User: What is the target, and where does the binder sit?

Model: It is an L,D-transpeptidase catalytic domain-containing protein from Actinomycetota. The modelled site spans several strands and neighbouring loops, with exposed backbone and aromatic side chains.

User: Here is the target sequence: MLALQQQLGATGYWCGEPDGGFGHLTQQAVWAVQKAHGLVRDGIAGPATQAAIETGYRPAPVAGGDHVEVHLGPQLLLVVRGGATTMVLNTSTGNEEPYEFRGEEYTAQTPTGDYVVGFMDSVGTAGDGWREGELGELYRPMFYDGNYAVHGSGSIPPWPASHGCARISTAAMDMFWSEGLLGMGGRVVVV

And the starting nanobody: QVQLQESGGGLVQAGGSLRLSCAASGSISSDAIITWYRQAPGKQREWVATMFSDGTINYASSVEGRFTLSRDNAKNTVYLQMNSLKPEDTAVYYCNLGQFMRSYWGQGTQVTVSS

Predicted starting complex, target first:
Amino acid sequence: MLALQQQLGATGYWCGEPDGGFGHLTQQAVWAVQKAHGLVRDGIAGPATQAAIETGYRPAPVAGGDHVEVHLGPQLLLVVRGGATTMVLNTSTGNEEPYEFRGEEYTAQTPTGDYVVGFMDSVGTAGDGWREGELGELYRPMFYDGNYAVHGSGSIPPWPASHGCARISTAAMDMFWSEGLLGMGGRVVVV
Amino acid sequence: QVQLQESGGGLVQAGGSLRLSCAASGSISSDAIITWYRQAPGKQREWVATMFSDGTINYASSVEGRFTLSRDNAKNTVYLQMNSLKPEDTAVYYCNLGQFMRSYWGQGTQVTVSS
Repeated sequence: MLALQQQLGATGYWCGEPDGGFGHLTQQAVWAVQKAHGLVRDGIAGPATQAAIETGYRPAPVAGGDHVEVHLGPQLLLVVRGGATTMVLNTSTGNEEPYEFRGEEYTAQTPTGDYVVGFMDSVGTAGDGWREGELGELYRPMFYDGNYAVHGSGSIPPWPASHGCARISTAAMDMFWSEGLLGMGGRVVVV
Repeated sequence: QVQLQESGGGLVQAGGSLRLSCAASGSISSDAIITWYRQAPGKQREWVATMFSDGTINYASSVEGRFTLSRDNAKNTVYLQMNSLKPEDTAVYYCNLGQFMRSYWGQGTQVTVSS
């Protein structure tokens, strides 16, 4: 298990600190590898997944420079530096299903585009990092298009499950804040 | 559905002032996030200022102390007062409104600051 976690990290599939236990962050990284390779998204590091990790492959970015990319098709979030993918995260975006809010019908879309972070909340509604939003809680969000954000969540399945935001693990979101991987004025490309 | 219309742009000499307006065709929610962006030709869009639902306002460091964001709920209008304008403030200014998992953009208003 420790060797798997070290290989994931070395190839850009962030799983936190290698601890030797298969936990939430290791599953997130395994899903990200499986998505990048078009494998079955079972979250299990079987022989095909282990072979995929050993390739060192990371999806190519669509834009140059330093930014974050959200890839809607595979449901992946890329950290891009110098025009190269340096980190790949599992993400879950809008599921494109209808929902009702305050008597109006909406569609859970994540609009494609080239955006800039205009608002961030590190503190949250009660000071614990969780911002109470209209449709649920957002962990330390960075908003790039009105109420659309990259944010931490307790639930990041390998398929689209949000109302439109891009979810990542709370630990990954803390890393984004602490390492400055995204911030005020930071670029977010959604494809 | 809400539509946004920016106005108040134009040509002004350095050191001058302009007030931009962003008029909404419908009610602006008390929970809305209102953001101004600007974009000069050939450059990346730049964040200018954000007003939050609790009335807190954050400004980009390049405009802090010179720009003031305000809101008139009775008129469904947001204002950006721009003082001590500099040539580097030349751009198209965009108003963005985020409410109820919807994002609305105006078409922009041109601000040109002559040296």

How should I read the trials?

Model: All structures and binding effects are computed, with nothing measured in an assay. Numbering is sequential along each chain, without an antibody scheme. Each trial tests a binder mutation against the parent sequence, the best design so far.

User: Does binding get worse or better with p.Ser103Tyr?

Model: Worse, the predictions suggest. The binder's Ser103, in CDR3, hydrogen-bonds to target Asp145 and nestles against it and Tyr148. Tyrosine yields no reliable pose, perhaps because its ring needs too much room.

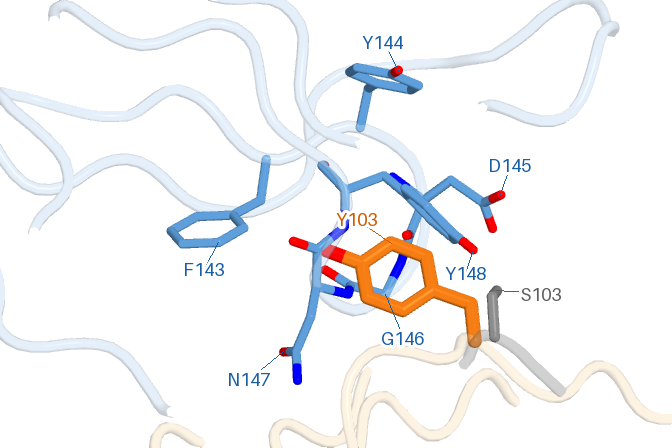
The p.Ser103Tyr variant overlaid on the earlier pose, with the old side chain gray, the new one orange and target residues, including Asp145 and Tyr148, blue. Dashes in these pictures mark polar contacts in a single prediction; the description keeps to bonds found in a majority of the models.

User: Is p.Ser103Arg harmful or helpful to the complex?

Model: Harmful, as modelled. Arginine could in principle pair with target Asp145, but no convincing arrangement emerges. Its length may outweigh any attraction.

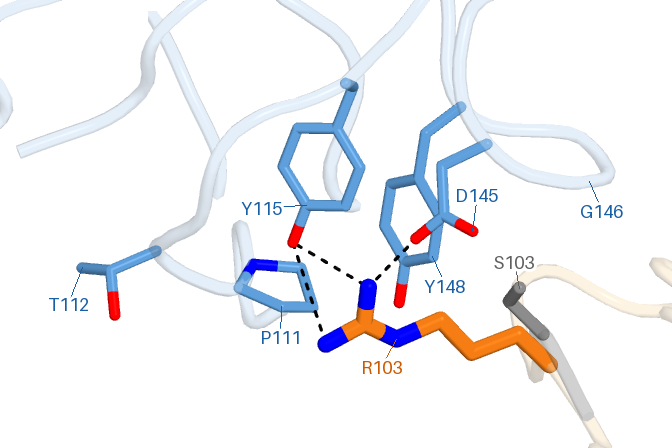
A close-up of p.Ser103Arg with target Tyr115, Asp145 and Tyr148.

User: Tell me plainly whether p.Thr50Val helps or harms binding.

Model: It is predicted to harm it. The binder's Thr50, in CDR2, hydrogen-bonds to the backbone of target Gly118. Valine has a similar shape but no hydroxyl, and its pose is uncertain, which suggests that bond matters.

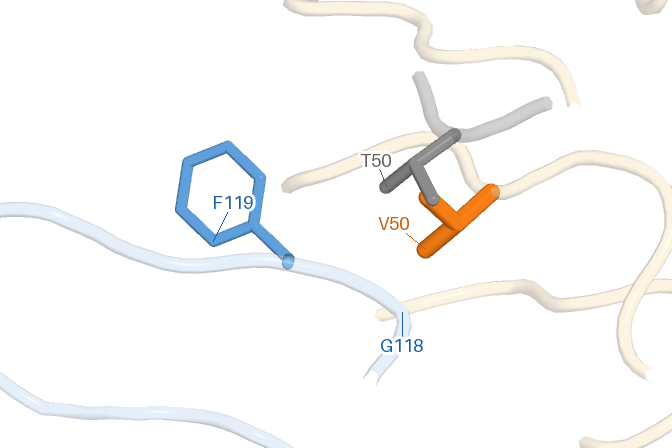
A close-up of p.Thr50Val with target Gly118 and Phe119.

User: Compared with the parent sequence, does p.Ser103Glu improve binding?

Model: No, predicted binding declines, and the nanobody cannot be placed reliably. Glutamate is larger than serine and would also bring negative charge near target Asp145.

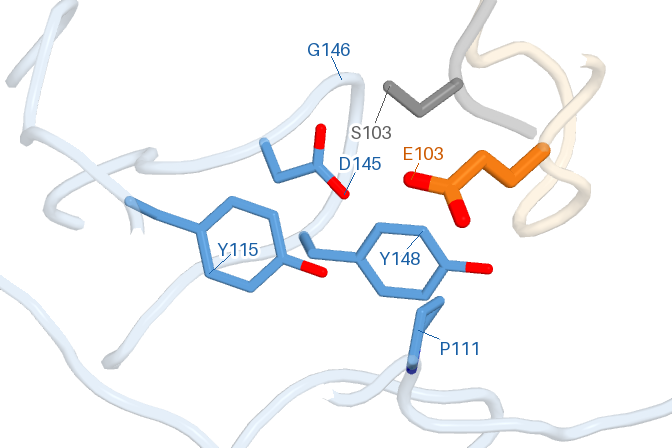
A close-up of p.Ser103Glu with target Asp145, Gly146 and Tyr148.

User: Is binding worse or better with p.Arg102Phe?

Model: Worse, by prediction. The binder's Arg102, in CDR3, lies against target Tyr106 and hydrogen-bonds to the backbone of Glu105. Phenylalanine leaves the docking unresolved, possibly because its ring lacks arginine's flexible, polar reach.

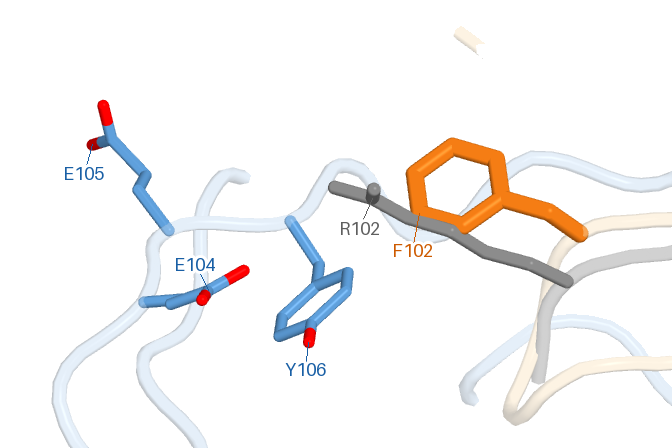
A close-up of p.Arg102Phe with target Glu104, Glu105 and Tyr106.

User: Is p.Ser103Trp harmful or helpful?

Model: It is expected to be harmful, with no dependable pose. Aromatic, positive and negative replacements all fare poorly here, so their shared bulk is the likeliest problem beside target Asp145 and Tyr148.

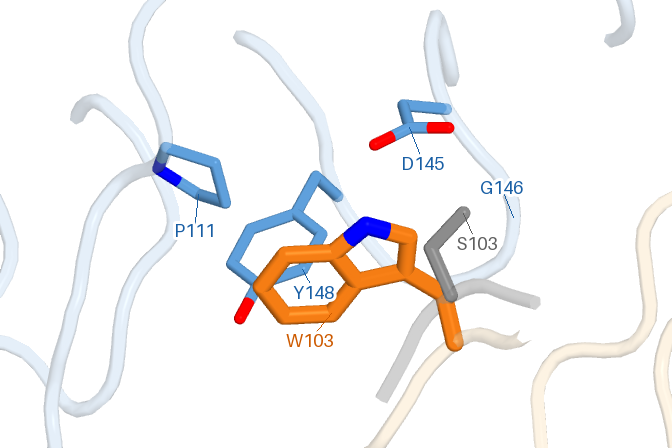
A close-up of p.Ser103Trp with target Pro111, Asp145 and Tyr148.

User: Does p.Met101Ser help or harm?

Model: It harms computed binding. The binder's Met101, in CDR3, touches target Leu135, and its backbone hydrogen-bonds to Tyr148. The serine variant has no trustworthy pose, so the contacts cannot reveal why. The parent sequence remains the starting design.

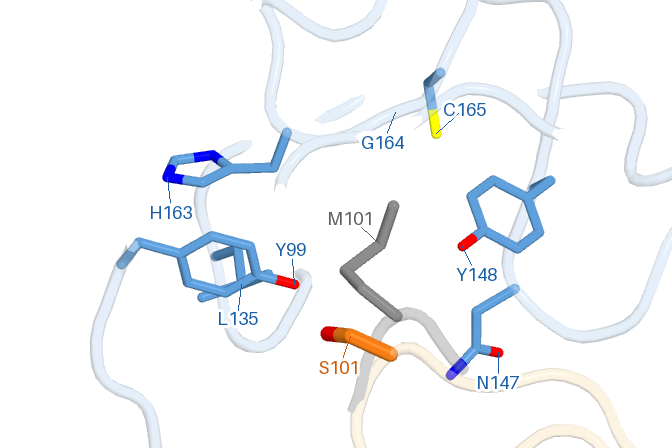
A close-up of p.Met101Ser with target Leu135, Asn147 and Tyr148.

User: Does p.Phe52Asp improve on the parent sequence?

Model: Yes, predicted binding improves greatly. The binder's Phe52, in CDR2, rests on target Phe119. Aspartate keeps that contact and adds a salt bridge to target Arg131. The binder's Ser53 also hydrogen-bonds to Arg131, and its Thr50 reaches Phe119. The charge, the smaller size or both could contribute. This mutation is carried forward.

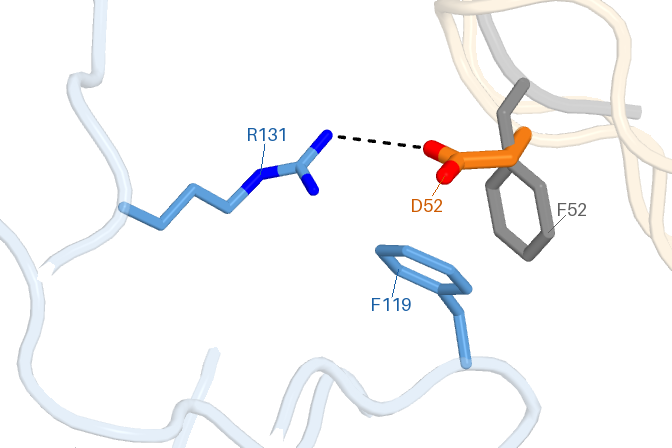
A close-up of p.Phe52Asp with target Phe119 and Arg131.

User: Does binding get worse or better with p.Asp52Val?

Model: Better, according to the predictions. Valine still meets target Phe119, though the salt bridge and the binder's Ser53 bond to Arg131 disappear. Elsewhere, binder Ile33 gains contact with target Phe143 and binder Phe100 with target Phe101, while binder Arg45 leaves target Val116 and Phe100 loses its backbone bond to target Tyr106.

The salt bridge therefore looks dispensable, and relief from phenylalanine's ring may explain both gains. Val52 enters the parent sequence.

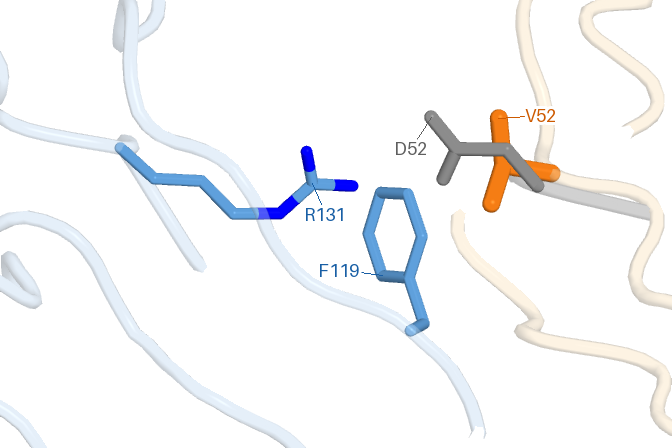
A close-up of p.Asp52Val with target Phe119 and Arg131.

User: Is p.Gly98Ala harmful or helpful?

Model: Very harmful, as modelled. The binder's Gly98, in CDR3, only grazes target Gly146 and Asn147, whereas alanine presses on Gly146. Binder Asn96 loses its hydrogen bond to that residue's backbone, and binder Ile33 and Ser103 lose their packing on target Phe143 and Tyr148, respectively. New CDR3 contacts with target Phe101 and Tyr106 do not compensate. Even a methyl group seems enough to displace the loop.

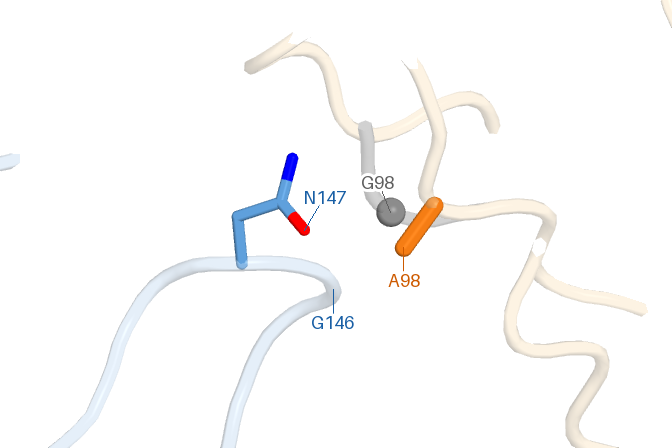
A close-up of p.Gly98Ala with target Gly146 and Asn147.

User: Tell me plainly whether p.Met101Gly helps or harms.

Model: It helps predicted binding. In the current parent sequence, methionine contacts target Leu135, His163 and Cys165, with a backbone bond to Tyr148. Glycine gives these up, but the backbones of binder Gly98, Gln99 and Gly101 now hydrogen-bond to target Asn147. Binder Arg45 also returns to target Val116.

Since serine fares worse, glycine's backbone freedom may matter more than smallness, although serine's trial uses an earlier parent. Gly101 is kept.

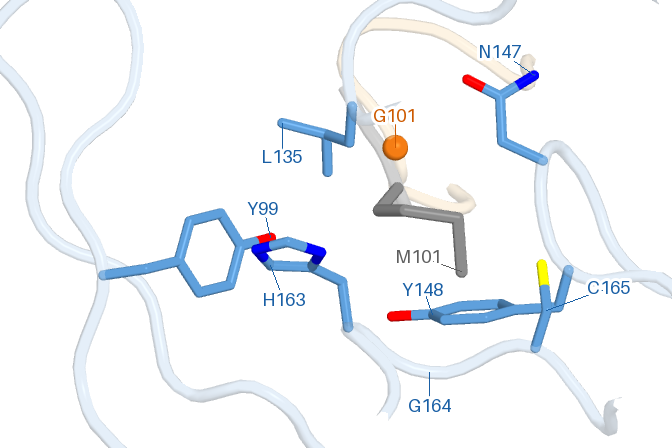
A close-up of p.Met101Gly with target Leu135, Asn147 and Tyr148.

User: Compared with that parent sequence, does p.Val52Ile improve binding?

Model: No, computed binding is on a par. Isoleucine sits against target Phe119 as valine does, and its extra carbon finds no new partner. Valine stays.

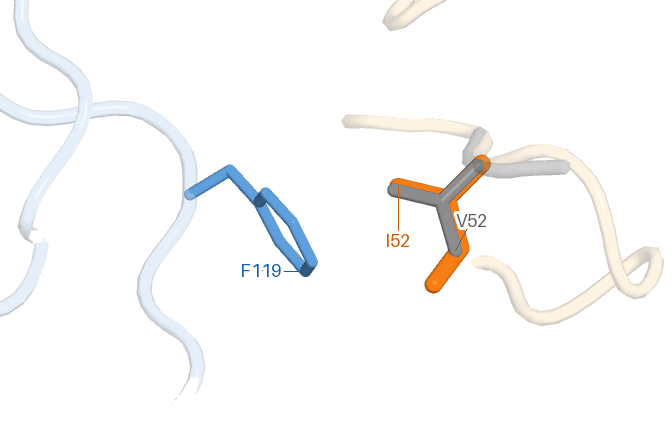
A close-up of p.Val52Ile with target Phe119.

User: Is binding worse or better with p.Ser103Gly?

Model: Most likely neither, the predictions say. Serine's hydrogen bonds to target Asp145 and the Gly146 backbone vanish, its packing fades, and binder Gly98 loses its bond to target Asn147. Meanwhile, binder Asn96 bonds to target Asp145, and binder Thr50 and Trp105 reach target Phe119 and Tyr115, respectively. These gains may offset the losses, so smallness seems more important than the hydroxyl. Serine stays.

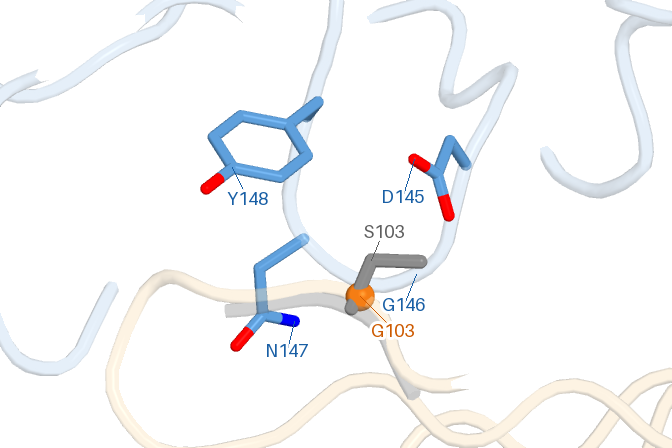
A close-up of p.Ser103Gly with target Asp145, Gly146, Asn147 and Tyr148.

User: Is p.Val52Glu harmful or helpful?

Model: Roughly neutral, as modelled, so it is not adopted. Glutamate also leans on target Phe119, without forming aspartate's salt bridge. The position appears to accept charged and nonpolar side chains alike.

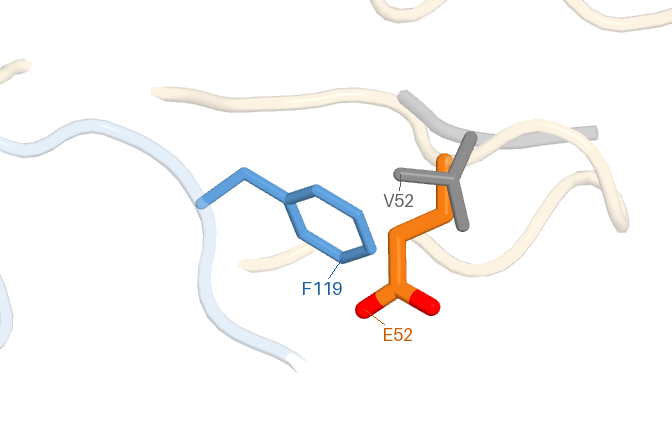
A close-up of p.Val52Glu with target Phe119.

User: Does p.Ile33Gln help or harm?

Model: Neither, really, in the predictions. The binder's Ile33, in CDR1, contacts target Phe119 and Phe143. Glutamine preserves that packing and adds a hydrogen bond to the target's Gly146 backbone, perhaps offset by the cost of shedding water from its amide. Isoleucine stays.

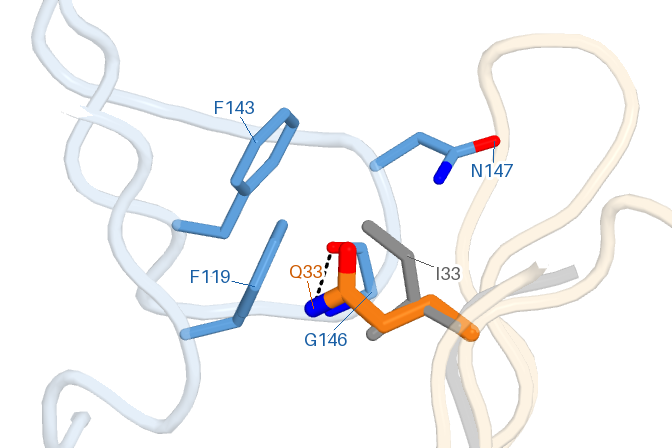
A close-up of p.Ile33Gln with target Phe119, Phe143 and Gly146.

User: Which design is best overall?

Model: The one carrying p.Phe52Val+p.Met101Gly, predicted to bind far better than the start, with a confidently modelled interface.

Its sequence is: QVQLQESGGGLVQAGGSLRLSCAASGSISSDAIITWYRQAPGKQREWVATMVSDGTINYASSVEGRFTLSRDNAKNTVYLQMNSLKPEDTAVYYCNLGQFGRSYWGQGTQVTVSS

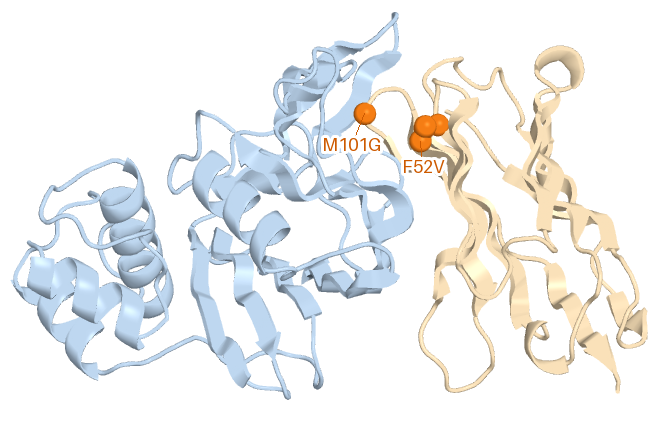
The final complex, with the target pale blue, the binder pale orange and side chains differing from the start as orange spheres.

User: What does this target want from a binder?

Model: The predictions favor a CDR3 whose backbone can closely approach target Gly146 and Asn147. That means glycine at binder positions 98 and 101, and serine or glycine at 103, beside target Asp145. Binder Arg102 against target Tyr106 is preferred over phenylalanine.

Around target Gly118 and Phe119, they favor the hydroxyl of binder Thr50, a non-aromatic side chain such as valine at 52, and isoleucine or glutamine at 33. Binder Tyr37, Trp47 and Trp105 add framework hydrogen bonds, and Phe100 adds packing, though no trial varies them.

The predicted liabilities are bulk at binder position 103, even a methyl at 98, serine at 101, phenylalanine at 52 and losing the hydroxyl at 50.